How does a small protein grip a surface where greasy side chains lie right beside charged ones? That was the problem at this largely helical site on the bacterial ribonuclease VapC. A binder had to cover leucines, valines and aromatic rings while accommodating the arginines and aspartates among them. The structures and outcomes that follow are a model's predictions, plausible but never checked by experiment.

Here is the target: METSTTSDTVLGFDTGFFQRLYARDAQATTAWDDVRAERAVGAISCITLFELERLGLRGGVLPRDVAEGLVRSLPVTCRVVWLGADDGADRLHRAVRLAHGNGLAMADAIILTSLLDAGATTVYTTDSDFERYDGPVHVVQL

And here is the starting minibinder, 65 residues long: MKKSEEERADLIRDAYREFGLLLGKSPEALDEAFERIVERHGLEKGSEEYELVKAIFDVFKKLNQ

Backbone model:
């Protein structure tokens, strides 16, 4: 087995992070550089793939073909947490508890639960609701 | 020369990974990545595989403008 020599750091990203990265936000760009340089592993929920594609269909900040390119790129650049297979129901169960206990909307709870399951210690987001979560993760609001 | 289905899948994965990691970087960085992929996979200009990677590249050029 071959390991990267030092990368134990997992950075979680929500949908808003990729909008800020597209707009060349300095904090977003720095975080993504860590992923590119393999100083960190990027992690996303499959819900973020859904939301990005939906943003492309709406237009505005992300053109449709750009959103589709991103959706095809992220599974090969990041650790993606899916809802299917063996642990999907358990992940949803835990997301329901997290949503209820912290007042989070369903999508946010699934995203946050997924990022925690991926091992994220830092979460980059544009959504201030993630600051309601008081567990052991550092939330960076962009 | 045609690539196998497995080789084509590897090519597509490589292109999306290389270009996706360059989000937020200059368009010139994308140009260099395109040339690396062409060389890495032995793509002939005008081949089906070259044109496929070019199409993916063009999407990411819009992202980085």
């Amino acid at each position: 087995m071959e390991t990267s020599t030092t990368s134990d750091t997992v950075l979680g990203f929500d949908t808003g992070f990729f909008q800020r990265l597209y707009a060349r936000d300095a904090q977003a760009t720095t975080a993504w550089d860590d992923v590119r340089a393999e100083r960190a592993v990027g992690a996303i929920s499959c819900i973020t793939l859904f939301e990005l594609e939906r943003l492309g269909l709406r237009g505005g900040v992300l053109p449709r073909d750009v959103a589709e390119g991103l959706v095809r790129s992220l599974p090969v650049t990041c650790r993606v947490v899916w809802l299917g297979a063996d642990d999907g129901a358990d992940r949803l169960h835990r997301a329901v508890r997290l949503a209820h206990g912290n007042g989070l909307a369903m999508a946010d709870a699934i995203i946050l639960t997924s990022l925690l399951d991926a091992g994220a210690t830092t979460v980059y987001t544009t959504d201030s609701d993630f600051e309601r979560y008081d567990g052991p993760v550092h939330v960076v609001q962009l | 020369m045609k690539k196998s289905e497995e080789e084509r899948a590897d090519l597509i994965r490589d292109a999306y990974r290389e270009f996706g990691l360059l989000l937020g970087k200059s368009p010139e960085a994308l140009d260099e990545a395109f040339e690396r992929i062409v060389e890495r996979h032995g793509l002939e200009k005008g081949s089906e595989e070259y044109e496929l990677v070019k199409a993916i590249f063009d999407v990411f050029k819009k992202l980085n403008q």

On the binder's first helix, R13, Y16 and R17 lay against the target's stretch from R72 to T77, while G20 and L21 reached target W32 and R36, respectively. In the following loop, binder L23 touched target L21 and L70, and binder K25 paired with target D33. The binder's third helix met target Y22, R24, D65, V66 and G69. This was the first working design, and a script chose the mutations, all in the binder.

## Variant 1

With G20D+L21R+K25R+F60L, predicted affinity fell. Binder G20 had made a backbone hydrogen bond to target W32, and binder L21 had rested on target R36 and T77. No reliable pose emerged, though an arginine beside target R36 could plausibly have been repelled.

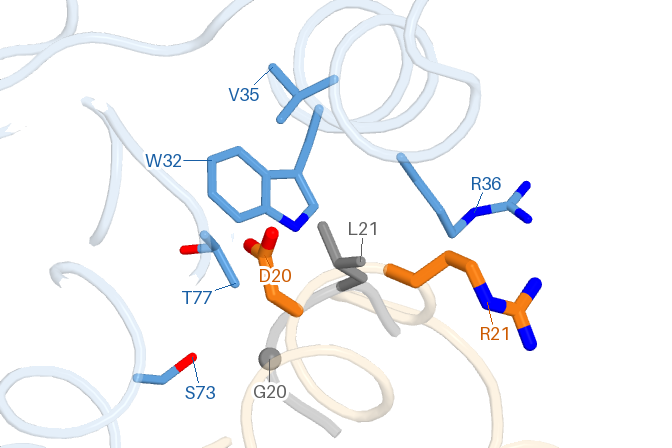
L21R and G20D overlaid on the earlier pose near target W32 and R36, with old side chains gray, new ones orange and target residues blue. Throughout, dashed lines are the polar contacts of just the one model drawn; the text counts only contacts that most of the models share.

## Variant 2

R17K+G20A+F60H+L63A made the modelled interface deteriorate, and the binder's placement became uncertain. Binder L63 had covered target Y22 and V66, so trimming it to alanine may have given up hydrophobic contact.

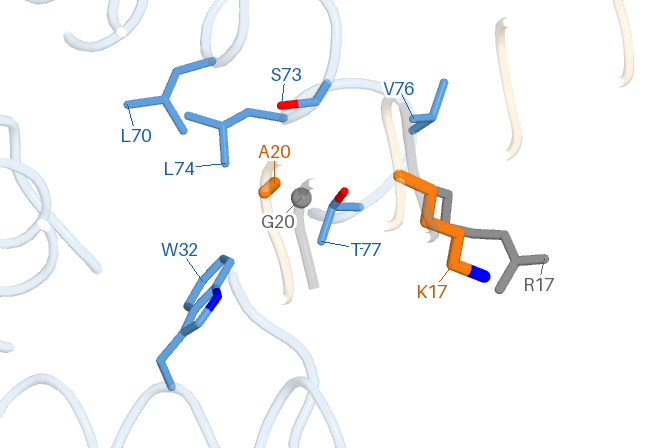
G20A and R17K near target W32, V76 and T77.

## Variant 3

Next came Y16Q+Q65E, and predicted affinity fell. Binder Y16 had leaned on target R72 and S73, with a backbone hydrogen bond to the serine, whereas binder Q65 only grazed target R24. Losing the ring was therefore the likelier cause, although the new contacts were unresolved.

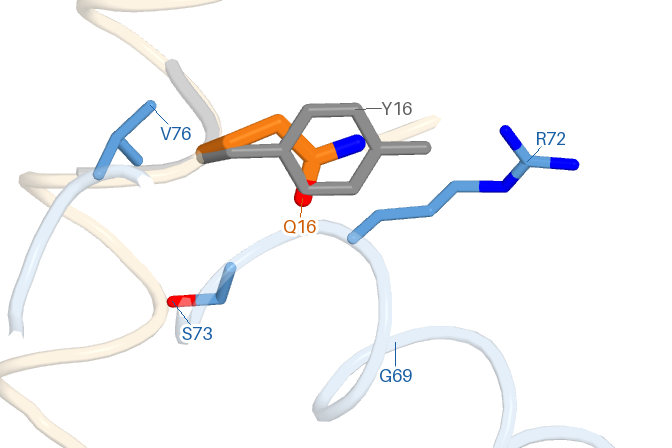
Y16Q beside target R72 and S73.

## Variant 4

The modelled interface deteriorated under R13K+R17N+V59F+L63Q, leaving no dependable pose. All four positions had touched the target. A polar glutamine at binder position 63 was perhaps a poor partner for target Y22 and V66, since burying an amide costs hydrogen bonds to water.

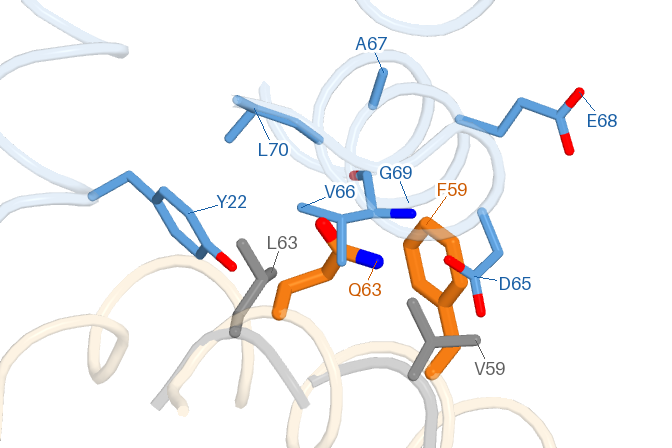
L63Q and V59F on the earlier pose, near target Y22, D65 and V66.

## Variant 5

R17M+L21V+L22Y+L23F lowered predicted affinity. Binder R17 and L21 had shared target T77, and binder L23 had nestled against two target leucines. The model could not settle on a pose, but the replacements were largely hydrophobic, suggesting that greasiness alone was not enough.

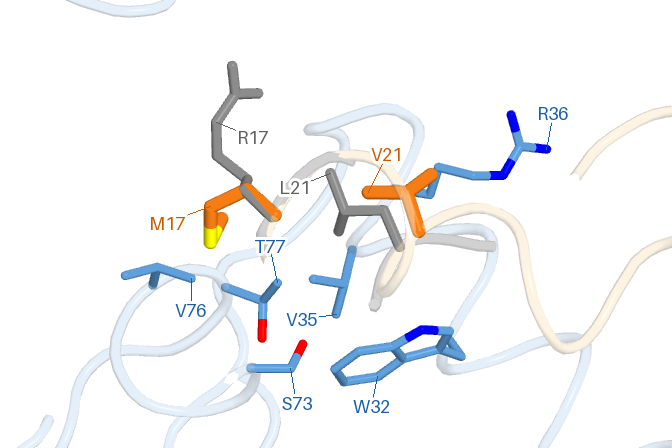
R17M and L21V on the earlier pose, near target R36 and T77.

## Variant 6

For Y16H+K25S, the modelled interface deteriorated. The pair shrank the ring lying against target R72 and S73 and removed the charge that paired with target D33. With the geometry uncertain, neither mutation could be singled out.

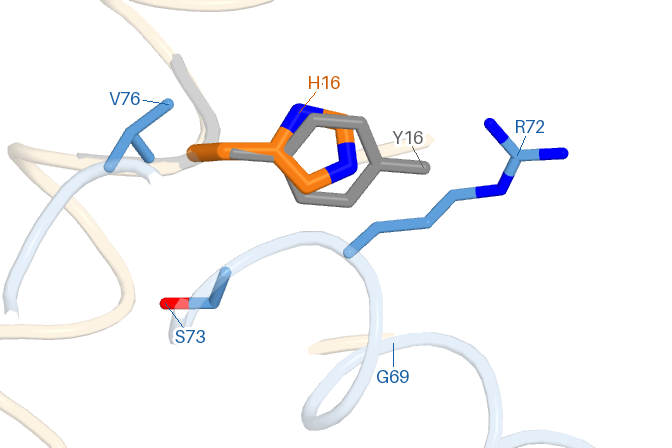
Y16H on the earlier pose, beside target R72 and S73.

## Variant 7

Predicted affinity fell with R13E+Y16L+K25S+V59F, and no clear binding arrangement remained. The binder again lost its Y16 ring, while a bulky phenylalanine replaced the valine against target D65. Either might have hurt, as might the charge reversal beside target V76.

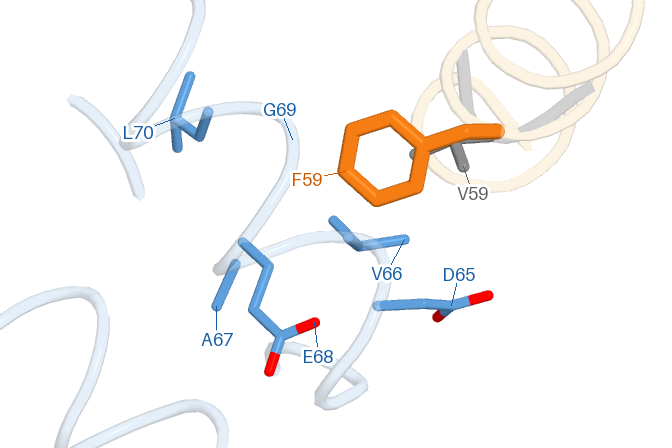
V59F on the earlier pose, near target D65, V66 and G69.

## Variant 8

L21I+K25R brought a fall in predicted affinity, with no trustworthy pose. Both mutations preserved chemical class but altered shape. Isoleucine branches closer to the backbone than leucine and may have fitted target R36 and T77 less well, while arginine kept a positive charge near target R36.

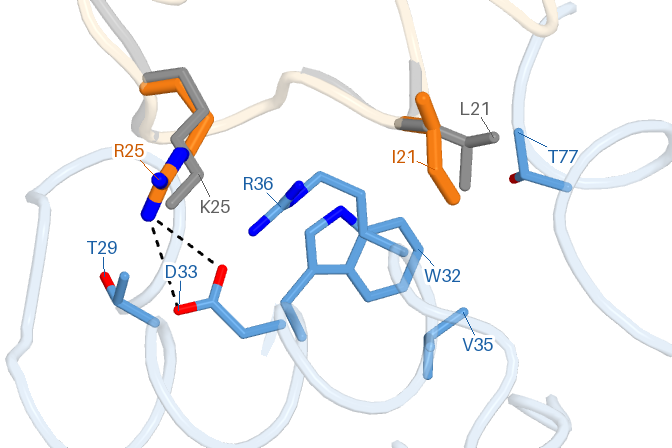
L21I and K25R near target D33, R36 and T77.

## Variant 9

With Y16W+R17Q+K25V+L63I, the modelled interface deteriorated and the new contacts could not be read. Tryptophan kept an aromatic ring for target R72 and S73, but a larger one. Every replacement of binder Y16 had so far accompanied a loss, hinting at a specific fit, though none was tested alone.

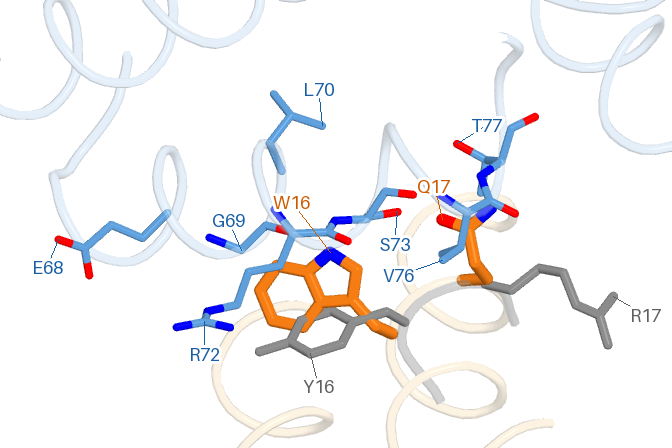
R17Q and Y16W on the earlier pose, near target R72, S73 and T77.

## Variant 10

With R17K+H41F+L63F, predicted affinity rose sharply. Leucine at binder position 63 had reached target Y22 and V66. Phenylalanine kept both, added target L21 and L70, and made a backbone hydrogen bond to target R24. Its broad ring probably filled this hydrophobic patch more completely.

Meanwhile, binder position 17 shifted from target T77 to V76, and position 41 still had no lasting contact. Binder L23 gained target W32, and binder K62 settled against target P63 and D65. The ring at position 63 was the most persuasive explanation, but the mutations arrived together, and all three entered the working design.

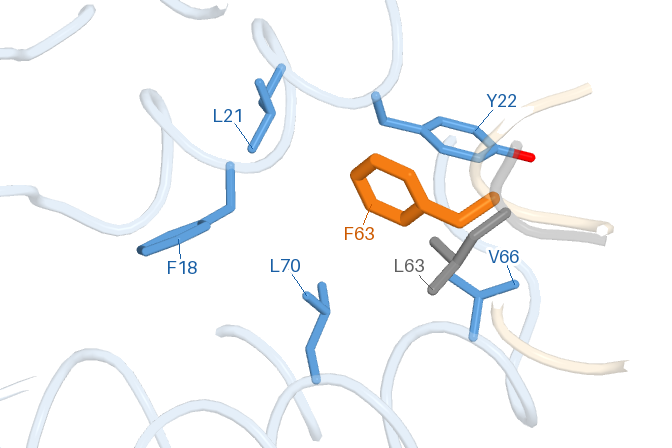
L63F among target F18, L21, Y22, V66 and L70.

## Variant 11

V59A+K62R sent predicted affinity steeply down. Binder A59 still touched target D65, and binder R62 kept the salt bridge to it. However, lysine's packing against target P63, D65 and V66 vanished, as did binder F63's hydrogen bond to target R24. Lysine seemed to contribute through its hydrocarbon stem as well as its charge.

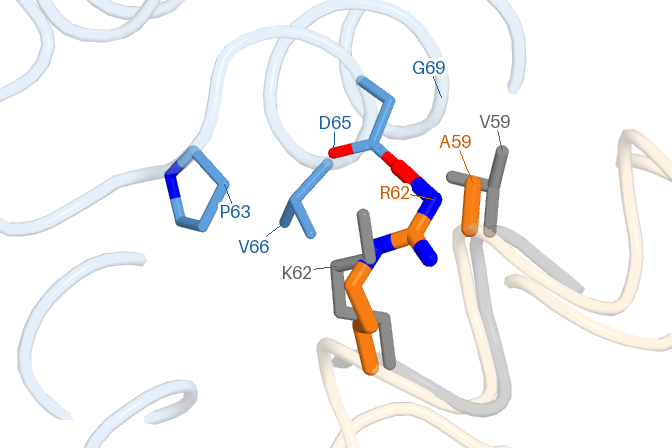
K62R and V59A near target P63, D65 and V66.

## Variant 12

The modelled interface deteriorated badly with L23K+F63W, and the binder could not be placed reliably. Lysine brought a charge where binder L23 had met target L21, W32 and L70, a costly place to shed water. Tryptophan may also have outgrown the space that binder F63 occupied.

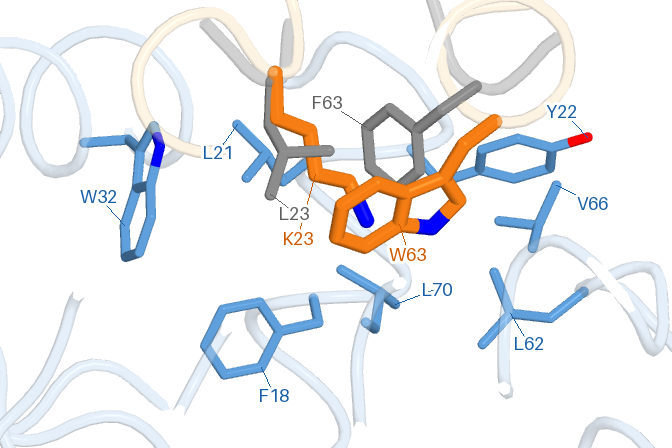
F63W and L23K on the earlier pose, near target L21, Y22, W32 and L70.

## Variant 13

R13Y+G24Q+V59N+F60Y produced a large fall in predicted affinity. The mutations altered side chains resting on target V76, D65, G69 and S73, and replaced a glycine that may have helped the binder's loop turn. Without a credible pose, the cause stayed open.

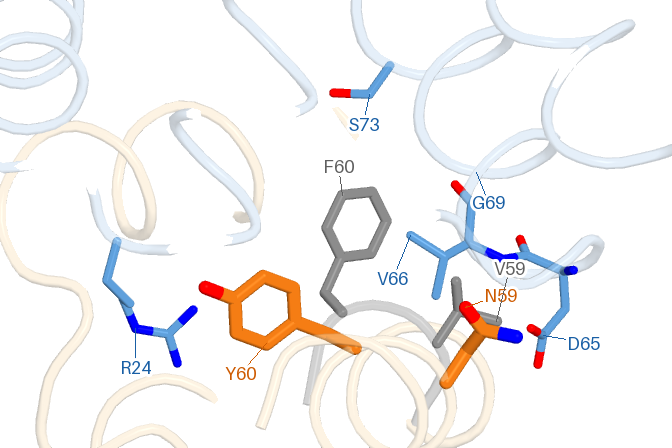
V59N and F60Y on the earlier pose, near target D65, G69 and S73.

## Variant 14

Under Y16V+L23F+N64W, the modelled interface deteriorated markedly and lost its defined pose. Binder Y16 and N64 had made backbone hydrogen bonds to target S73 and R24, and resizing both residues could have disturbed them. Phenylalanine may also have crowded the spot where binder L23 had fitted.

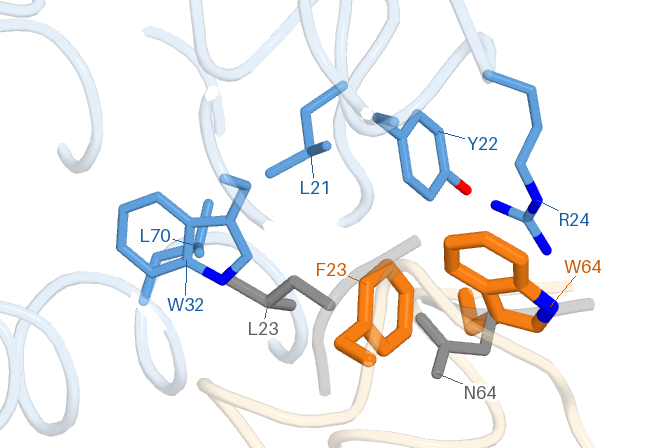
L23F and N64W on the earlier pose, near target L21, R24 and W32.

## Variant 15

Predicted affinity rose with K3L+K25Q, and both mutations joined the working design. Binder K25 had formed a salt bridge with target D33 but also sat near the positive target R36. Neutral glutamine only brushed them, so relief from repulsion may have outweighed the lost pairing.

That inference was tentative: other neutral replacements had appeared in losing combinations, and K3L, though without steady target contact, could have contributed. Binder F63 also lost its hydrogen bond to target R24, suggesting that this bond was dispensable.

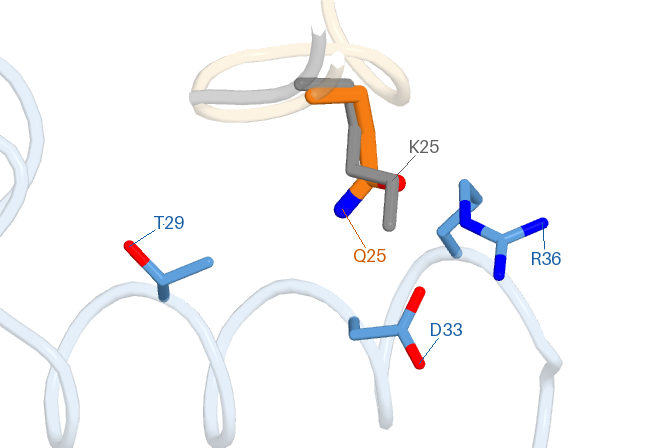
K25Q beside target T29, D33 and R36.

## Variant 16

Y16N+K62F+F63L cut predicted affinity severely, leaving the pose undetermined. The binder gave up its tyrosine against target R72 and S73, its charge opposite target D65, and the ring spanning target L21, Y22, V66 and L70. Any of these losses could have mattered.

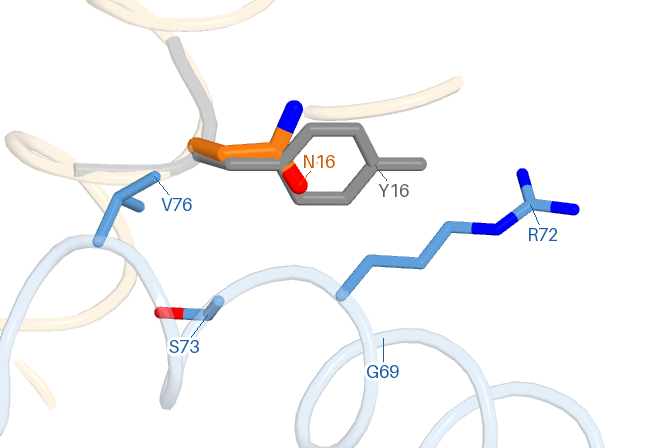
Y16N on the earlier pose, beside target R72 and S73.

## Variant 17

After L22M+F60V, predicted affinity held about level, and the working design stayed as it was. Binder position 60 lost target G69 and S73, but binder F19 picked up both, along with target L70, which may have compensated. Binder L21 also let go of target T77, and position 22 lost its faint contact with target R36.

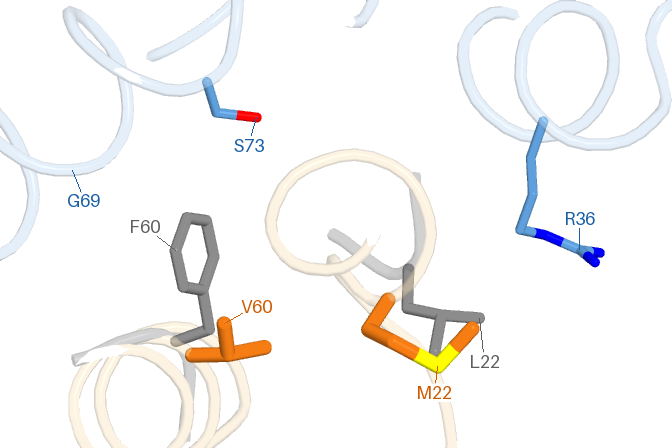
F60V and L22M with target R36, G69 and S73.

## Variant 18

D10E+P27L+A29E+E32K improved the modelled interface, and all four were carried forward. None of these positions held a steady target contact before or after, so the contacts did not explain the gain. Replacing a proline and rearranging charges might have stabilized the binder's own helices.

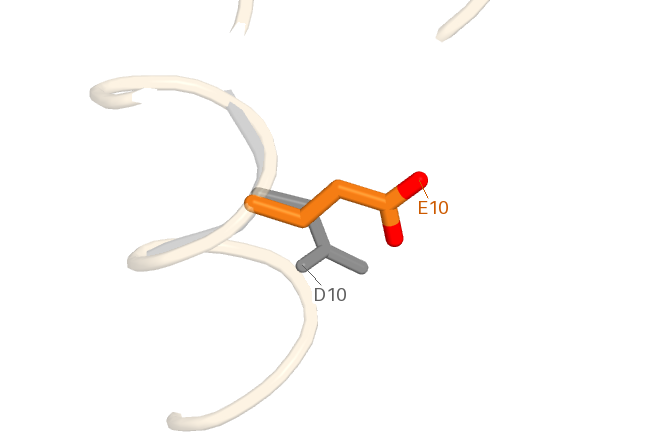
D10E, with no target residue near enough to be drawn.

## Variant 19

With L21I+L23N, predicted affinity fell heavily, and no convincing pose was found. Binder L21 had lain against target V35, R36 and T77, with a backbone hydrogen bond to target W32, and isoleucine may have distorted that fit. Polar asparagine was probably also a poor substitute for binder L23 against target L21, W32 and L70.

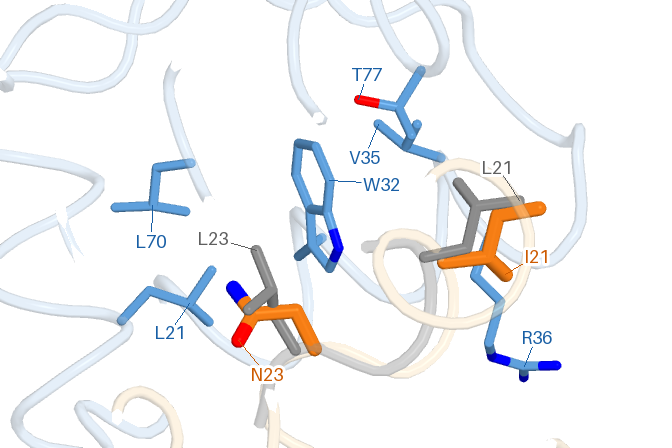
L23N and L21I on the earlier pose, near target L21, W32, R36 and L70.

## What this target wants

The best design overall was variant 18, with predicted affinity far above the start. It carried K3L+D10E+R17K+K25Q+P27L+A29E+E32K+H41F+L63F.

Here is its sequence: MKLSEEERAELIRDAYKEFGLLLGQSLEELDKAFERIVERFGLEKGSEEYELVKAIFDVFKKFNQ

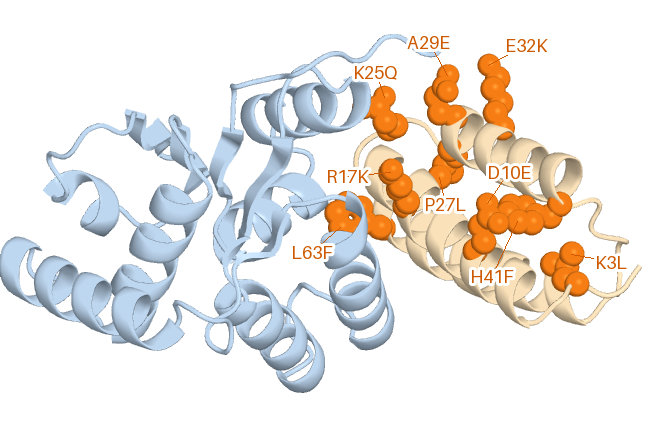
The whole final complex, with the target pale blue, the binder pale orange and side chains that differ from the start as orange spheres.

The predictions favor a closely fitted hydrophobic center. That means phenylalanine at binder position 63 over target L21, Y22, V66 and L70, with leucines at binder positions 21 and 23 near target W32. Around it, they favor binder Y16 against target R72 and S73, and binder K62 both packing and pairing with target D65. Binder G20 and N64 supply backbone hydrogen bonds, while binder R13 and K17 cover target V76.

Neutral glutamine appears to suit binder position 25, near opposite target charges, and position 60 can apparently shrink when another ring covers for it. The predictions argue against polar side chains at binder positions 23 and 63, against replacing binder Y16, and against assuming that leucine and isoleucine, or lysine and arginine, are interchangeable. Because every variant combined mutations, each of these preferences remains an inference.